# Fitting a nanobody to initiation factor IF-3

The surface this nanobody covers spans a few beta strands, their neighbouring loops and one face of a helix rich in lysine and arginine. It belongs to translation initiation factor IF-3, here from bacteria of the candidate phyla.

Target sequence: MAVNEEIKAKKVRLIDAQGKQMGIFTREKALEIAQNEGLDLVEVAPQANPPVCRILDYGKFKYQLEKKRKKTRKKHASNTLKEIRLSYQIGDHDLQIKVRKVQQFLKEGHRVKLSIRFRGRENIYQEEGKHLLEKVVKEVEDIGKAEAAPSVSGRKMEQYLIPK

Starting nanobody: QVQLQESGGGLVQAGGSLRLSCTYSGQDAVVYFLGWFRQAPGKERETVATIFEIDDVTQYADAVKGRFTISRDNAKDTVYLEMNSLKPEDTAVYYCASTYLDRRGRQYQNWGQGTQVTVSS

Modelled complex:
Amino acid sequence: MAVNEEIKAKKVRLIDAQGKQMGIFTREKALEIAQNEGLDLVEVAPQANPPVCRILDYGKFKYQLEKKRKKTRKKHASNTLKEIRLSYQIGDHDLQIKVRKVQQFLKEGHRVKLSIRFRGRENIYQEEGKHLLEKVVKEVEDIGKAEAAPSVSGRKMEQYLIPK
Amino acid sequence: QVQLQESGGGLVQAGGSLRLSCTYSGQDAVVYFLGWFRQAPGKERETVATIFEIDDVTQYADAVKGRFTISRDNAKDTVYLEMNSLKPEDTAVYYCASTYLDRRGRQYQNWGQGTQVTVSS
Repeated sequence: MAVNEEIKAKKVRLIDAQGKQMGIFTREKALEIAQNEGLDLVEVAPQANPPVCRILDYGKFKYQLEKKRKKTRKKHASNTLKEIRLSYQIGDHDLQIKVRKVQQFLKEGHRVKLSIRFRGRENIYQEEGKHLLEKVVKEVEDIGKAEAAPSVSGRKMEQYLIPK
Repeated sequence: QVQLQESGGGLVQAGGSLRLSCTYSGQDAVVYFLGWFRQAPGKERETVATIFEIDDVTQYADAVKGRFTISRDNAKDTVYLEMNSLKPEDTAVYYCASTYLDRRGRQYQNWGQGTQVTVSS
């Protein structure tokens, strides 16, 4: 992002610190206006003709963009995470139904959490749970991939898949 | 990388209205500037309307001020151009464009494919 003297365009479309459209200025005049206010001239839209520049506090602007990045990541994770629960004893018919849902979610761009919950003595079947997750990963490998190996926490085994 | 997808162009009578839409998507990208641009046959591409994601500050070309409205829906990752009181002079290919930062803070510019707007007299 070009700031102050980094801006190369001869003319710019200027927006002031209050968001007012000021019109077209030379780069030198726009920079003078920003300097007189103790602010920065920032080229926010270099693809425009002339480029669009804003007068703003660049440090504050960067902070606001980083806040937006965090909010966007949280929104996307919440909106794109789908959970598919499996029993380690799942029958083939029911497994294929689950696999088709996993395929659909991956094709739609969602992140998928596969989870197996063990109850009581079922936790001794963790190797069978790993085998089941490996089978699901194999069946969707053309459109998705595992983020990591399965993890175990207490009576839960989980694995996350992402779209290829 | 941000993907832009435009829709809503078409043929309309002078005095009519049209709404263009542009969806934008991309993981780990911060889109902070969105705009509508147009190019008529034999002319250079020109700015129509712009909006900043941070504070919704807007900007309009003089030729469209009072007739066109740019807006966005953050929940749908979509920017709109409401075009009212259309004139034959508004006939052009309309492009959505964005400026965004990737996950490392590098700045990129991206354009949509364009959508034709034709205003008949």

All structures and effects on binding here are computed, not measured, and reflect how a prediction rates the interface. Each step alters the working design, meaning the best one so far. Residues are numbered sequentially along each chain, without an antibody numbering scheme.

## 1. Positions 32 and 101

Q: What happens with p.Tyr32Arg in CDR1 and p.Leu101Val in CDR3?

A: The variant is expected to be a weaker binder and is dropped. Binder Tyr32 rests against a hydrophobic patch of target Met1, Val44, Phe61 and Leu65. Arginine loses Val44, while the shorter Val101 gives up leucine's faint contacts. A charge may suit this patch poorly, but either substitution could be responsible.

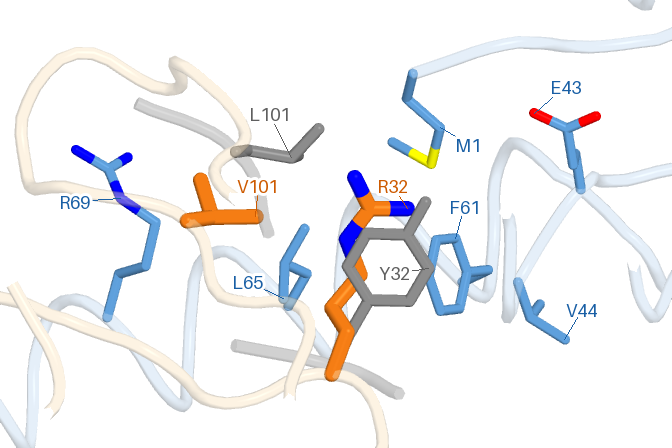
The p.Tyr32Arg and p.Leu101Val sites with target Met1, Val44, Phe61 and Leu65, showing old side chains in gray, new ones in orange and target residues in blue. Dashes in these pictures mark polar contacts in a single prediction; only those that persist from model to model count as bonds in the text.

## 2. Positions 32 and 97

Q: What about p.Tyr32Phe, paired with p.Ala97Thr in CDR3?

A: This pair comes out ahead in the prediction and enters the working design. Phe32 keeps all of tyrosine's hydrophobic partners, and a ring without a hydroxyl may suit them better. Binder Ala97 grazes target Gln47, whereas Thr97 makes no consistent contact here. Neither substitution is tested alone.

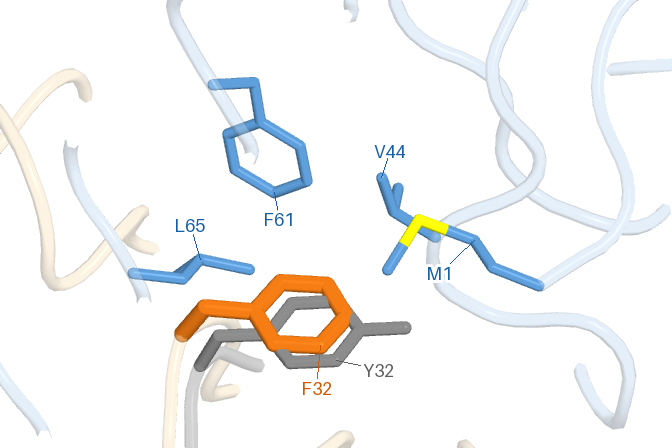
The p.Tyr32Phe site among target Met1, Val44, Phe61 and Leu65.

## 3. Positions 28 and 55

Q: How do p.Asp28Ala in CDR1 and p.Asp55Asn in CDR2 fare?

A: They come out far behind in the prediction and are discarded. Binder position 28 loses its backbone hydrogen bond to target Arg69, and position 55 loses its salt bridge to target Arg54. Removing two negative charges beside such a basic surface is a plausible cause.

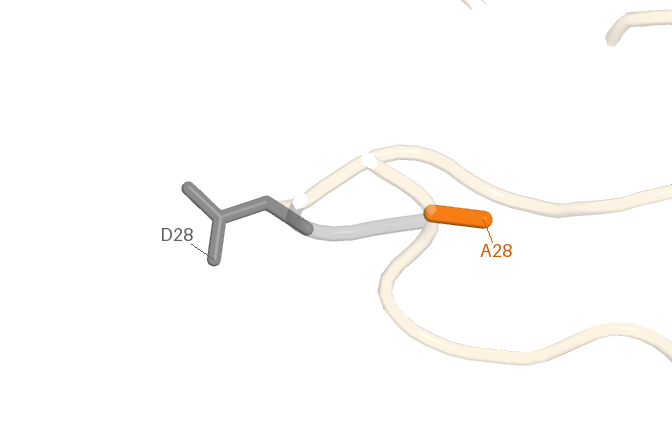
The p.Asp28Ala site, with the earlier binder superimposed on the new pose.

## 4. Positions 55 and 105

Q: What if p.Asp55Asn comes with p.Gly105Asp in CDR3?

A: A weaker binder is expected, so neither is kept. Binder Asp105 forms a salt bridge with target Arg69, which glycine only brushes, but Asn55 again loses the one with target Arg54. The new charge pair apparently does not make up for the old.

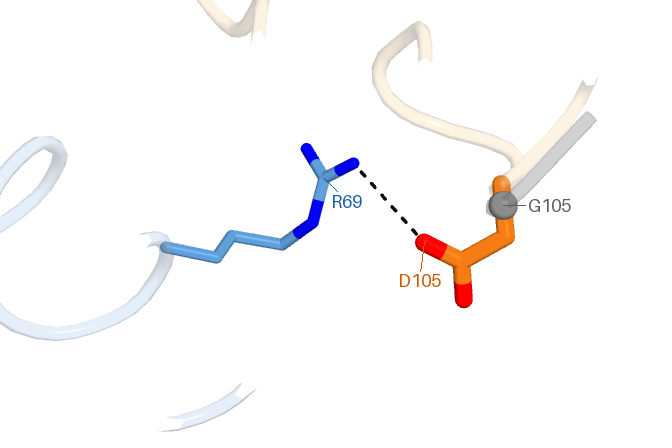
The p.Gly105Asp site beside target Arg69.

## 5. Position 105

Q: What does p.Gly105Tyr do alone?

A: The prediction is about level, and glycine stays. Tyrosine hydrogen bonds to target Glu66 and leans on Arg69, but binder Leu101 parts from target Leu65, and hydrogen bonds elsewhere come and go. The gains and losses may cancel.

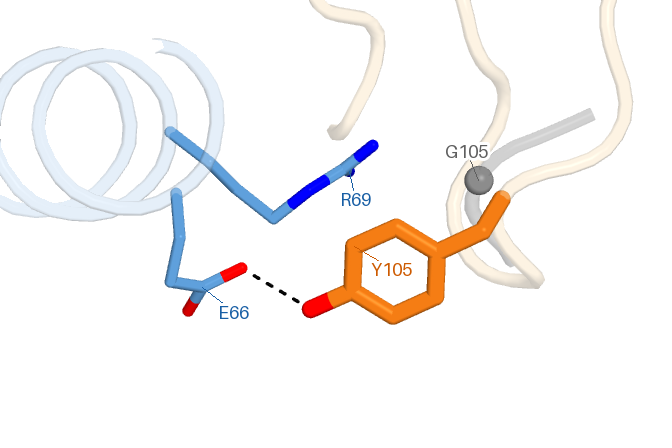
The p.Gly105Tyr site with target Glu66 and Arg69.

## 6. Positions 30 and 105

Q: How does the design respond to p.Val30Ile in CDR1 with p.Gly105Phe?

A: Predicted binding hardly moves, and the pair is set aside. Phe105 lies against target Lys62, Leu65 and Glu66. Ile30 keeps valine's contacts with target Leu65 and Arg69 but loses Lys68. Binder Leu101 again leaves target Leu65, suggesting that a ring at 105 trades one helix contact for another.

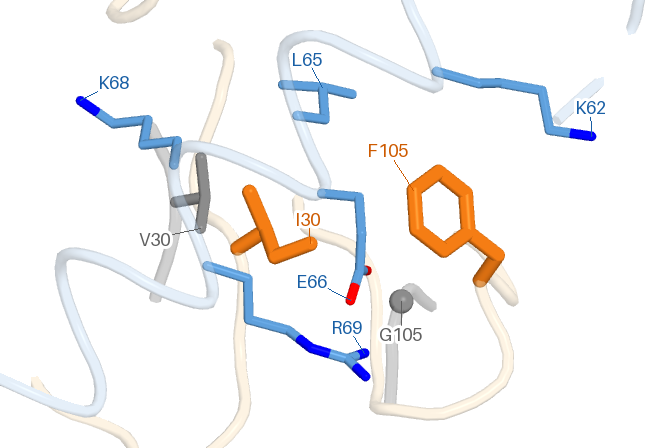
The p.Val30Ile and p.Gly105Phe sites with target Lys62, Leu65, Glu66, Lys68 and Arg69.

## 7. Positions 31 and 101

Q: What follows from p.Val31Asp in CDR1 and p.Leu101Ile?

A: The variant falls behind in the prediction and is not adopted. Despite its complementary charge, Asp31 only skims target Lys68, losing valine's backbone hydrogen bond to it. Ile101 keeps target Met1 but loses Leu65, perhaps because isoleucine branches closer to the backbone. Either loss could matter.

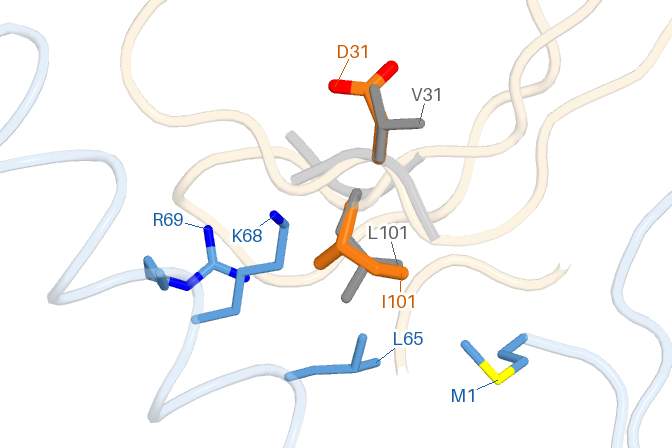
The p.Leu101Ile and p.Val31Asp sites with target Met1, Leu65, Lys68 and Arg69.

## 8. Position 109

Q: What is the effect of p.Gln109Asp in CDR3?

A: It is expected to bind about as well, so glutamine remains. Binder Gln109 lies along target Ala45, Pro46 and Gln47, hydrogen bonding to the last. Aspartate merely rests against Gln47, but binder Thr97, Ser98 and Thr99 gain hydrogen bonds to that residue, which may compensate.

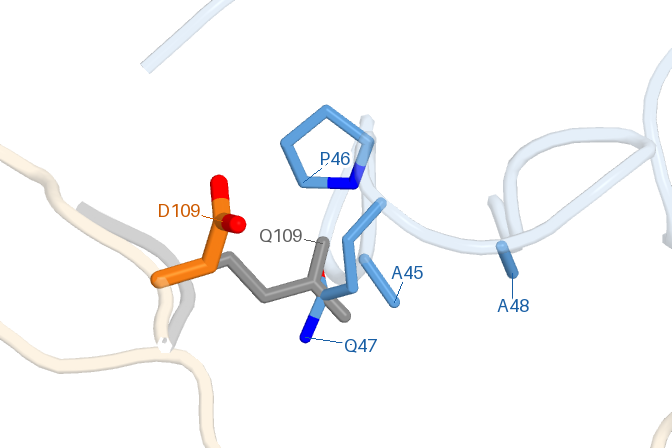
The p.Gln109Asp site with target Ala45, Pro46, Gln47 and Ala48.

## 9. Positions 55 and 102

Q: Where do p.Asp55Leu in CDR2 and p.Asp102Thr in CDR3 lead?

A: This is expected to be a much weaker binder, and both aspartates stay. Leucine cannot form the salt bridge to target Arg54, and Thr102 loses the backbone hydrogen bond to target Arg69. Every variant lacking Asp55 trails, which suggests its charge matters, although each carries a second substitution.

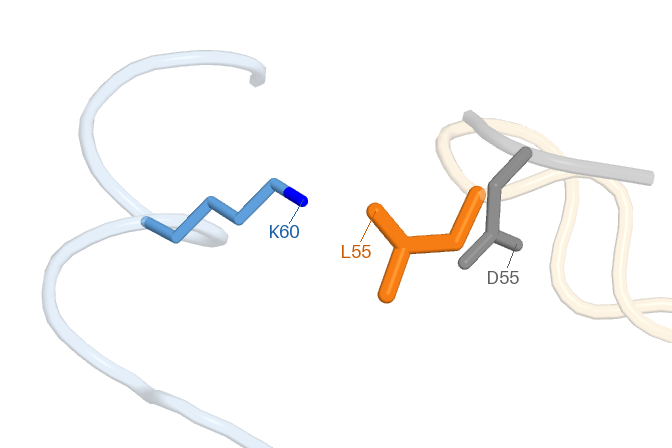
The p.Asp55Leu site with target Lys60, the earlier binder overlaid on the new pose.

## 10. Positions 57 and 99

Q: What comes of p.Val57Phe in CDR2 with p.Thr99Lys in CDR3?

A: The pair lands far behind in the prediction and is dropped. In the working design, Val57 touches target Gly19, while Thr99 sits against target Val44 and hydrogen bonds to its backbone. The larger replacements may not fit, but the variant cannot be placed reliably, so its contacts offer no explanation.

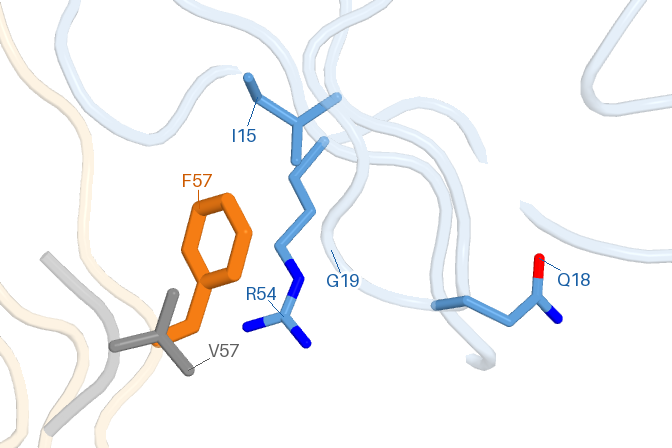
The p.Val57Phe site with target Ile15, Gln18, Gly19 and Arg54.

## 11. Position 28

Q: How does p.Asp28Gln fare by itself?

A: Weaker binding is predicted, and Asp28 is retained. Glutamine loses the backbone hydrogen bond to target Arg69 and only grazes His76. Since alanine loses that bond too, aspartate's charge may help hold CDR1 against the basic helix.

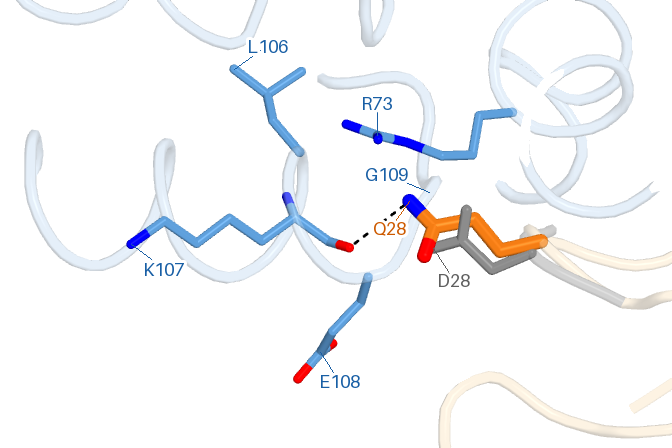
The p.Asp28Gln site with target Arg73 and target Leu106 through Gly109, the earlier binder superimposed on the new pose.

## 12. Position 99

Q: What does p.Thr99Arg do?

A: It comes out behind in the prediction, so threonine stays. Arginine hydrogen bonds to the backbone of target Glu43 as well as Val44, and reaches Pro46. However, the nanobody shifts, and its Phe32 loses target Val44. As the lysine variant also hints, a long, positive side chain seems hard to accommodate here.

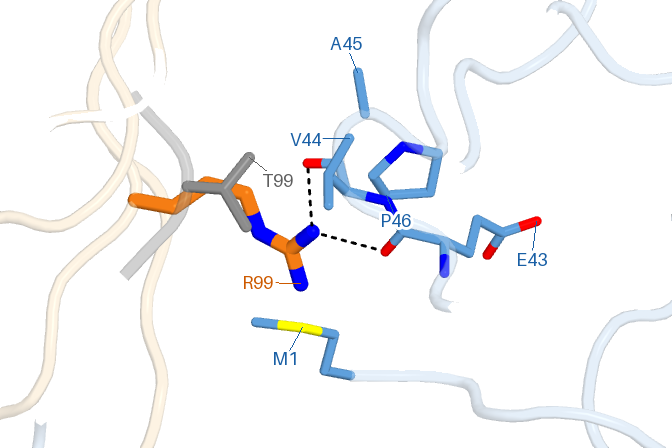
The p.Thr99Arg site with target Met1, Glu43, Val44, Ala45 and Pro46.

## 13. Position 103

Q: What happens when p.Arg103Asp reverses a charge in CDR3?

A: The prediction is essentially unchanged, as is the working design. Arginine only skirts target Arg69 and Arg73, and aspartate only skirts Arg69. Complementary charge probably counts for little with so slight a contact.

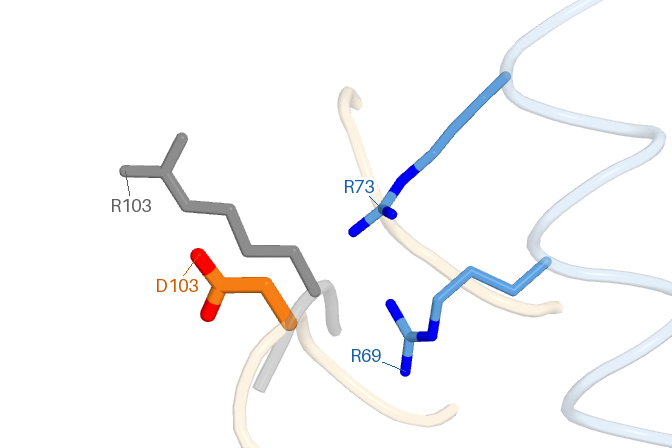
The p.Arg103Asp site with target Arg69 and Arg73.

## 14. Position 105

Q: How does p.Gly105Asn compare?

A: It is expected to be a stronger binder and becomes the working design. Asparagine turns glycine's passing contact with target Arg69 into a hydrogen bond. Elsewhere, binder Ile54 gains target Phe61, and binder Thr97 and Ser98 bond to target Gln47, though some other hydrogen bonds disappear. A compact polar group may reach the helix without displacing binder Leu101, as the rings appear to do.

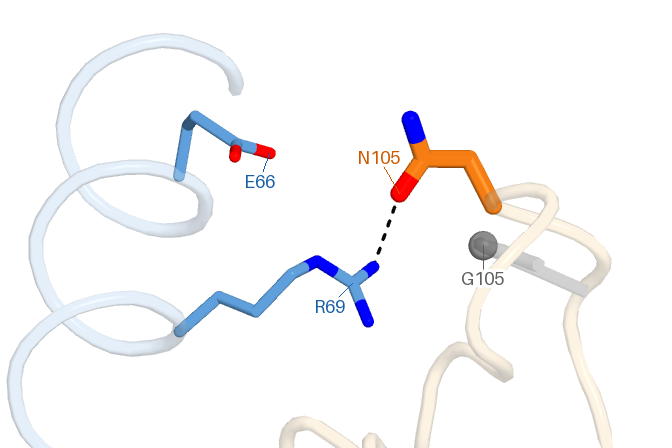
The p.Gly105Asn site with target Glu66 and Arg69.

## 15. Positions 57 and 109

Q: What results from p.Val57Ser together with p.Gln109Gly?

A: The prediction puts this pair ahead, and both are carried forward. Ser57 replaces valine's packing against target Gly19 and Arg54 with a hydrogen bond to Arg54. Gly109 gives up most of glutamine's contact with target Pro46 and Gln47, while binder Gln107 picks up Pro46. A hydroxyl plausibly suits the arginine, but the credit cannot be divided.

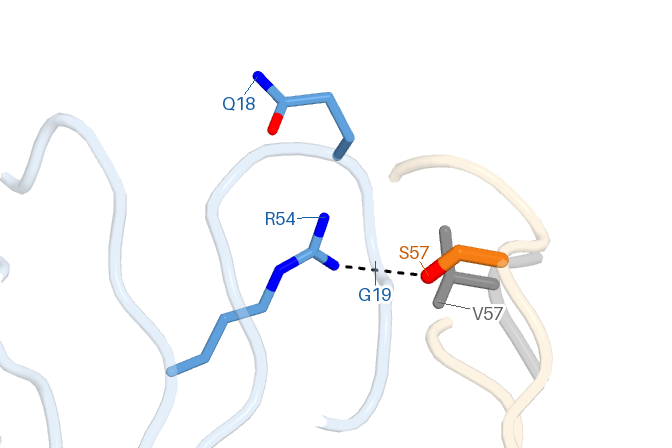
The p.Val57Ser site with target Gln18, Gly19 and Arg54.

## 16. Position 101

Q: What about p.Leu101Gly?

A: This variant is expected to be a weaker binder, so leucine stays. Removing the side chain removes its contact with target Leu65, and binder Asp28 also loses its bond to target Arg69. Together with the valine and isoleucine variants, this suggests that leucine's reach matters.

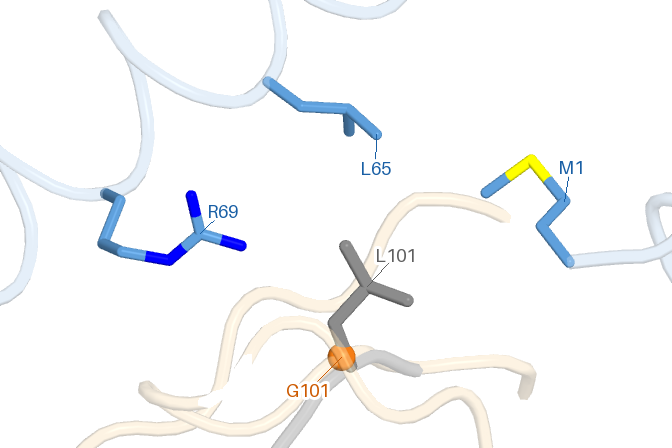
The p.Leu101Gly site with target Met1, Leu65 and Arg69.

## 17. Positions 102 and 110

Q: How do p.Asp102Glu and p.Asn110Asp, both in CDR3, fare?

A: They come out roughly even in the prediction and are not adopted. Glu102 preserves the backbone hydrogen bond to target Arg69, and binder position 110 stays at the fringe of target Gln47. The contacts change little, which fits the outcome.

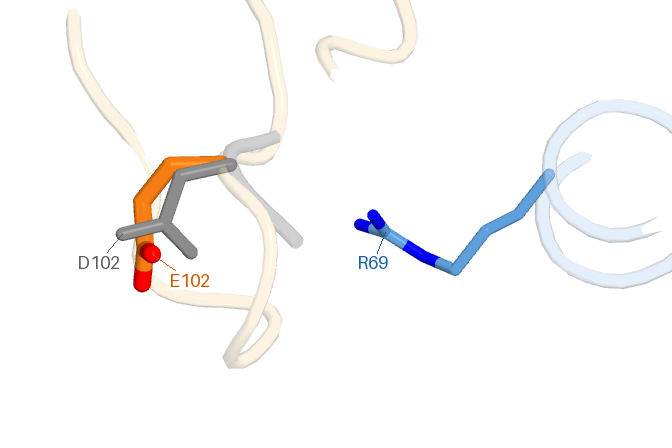
The p.Asp102Glu site with target Arg69, the earlier binder overlaid on the new pose.

## What this target wants

The best design overall comes from step 15 and carries p.Tyr32Phe, p.Val57Ser, p.Ala97Thr, p.Gly105Asn and p.Gln109Gly. It is expected to be a much stronger binder than the starting nanobody, and its interface is modelled with confidence.

Final nanobody: QVQLQESGGGLVQAGGSLRLSCTYSGQDAVVFFLGWFRQAPGKERETVATIFEIDDSTQYADAVKGRFTISRDNAKDTVYLEMNSLKPEDTAVYYCTSTYLDRRNRQYGNWGQGTQVTVSS

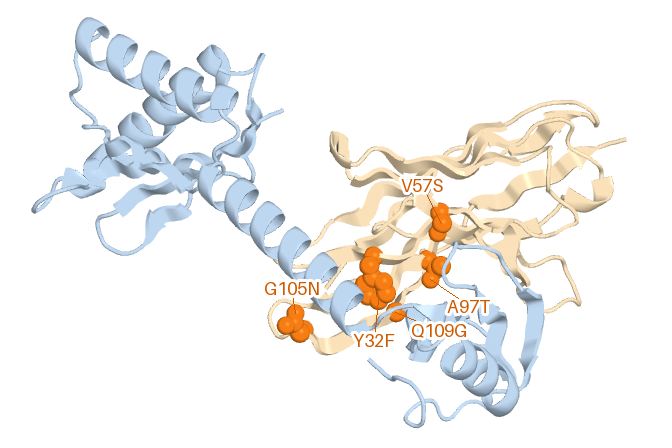
The whole final complex, with the target in pale blue, the binder in pale orange and side chains that differ from the start as orange spheres.

The predictions favor a hydrophobic centre, with an aromatic ring at binder position 32 against target Met1, Val44, Phe61 and Leu65, and leucine at binder position 101 beside it. Around this they favor acidic and compact polar groups. Binder Asp55 and Ser57 meet target Arg54, while binder Asn105 and the backbones of Asp28 and Asp102 meet target Arg69. Binder Thr97, Ser98 and Thr99 hydrogen bond to target Gln47, and positions 103 and 109 appear tolerant of change.

The predictions disfavor replacing the binder's Asp28, trimming Leu101 or placing a long, positive side chain at 99. From paired substitutions only, they also caution against losing Asp55 and against arginine at 32, aspartate at 31 or a bulky ring at 57. Rings at 105 add contacts without a predicted gain, so the favored side chain there is a small polar one that leaves the neighbouring packing intact.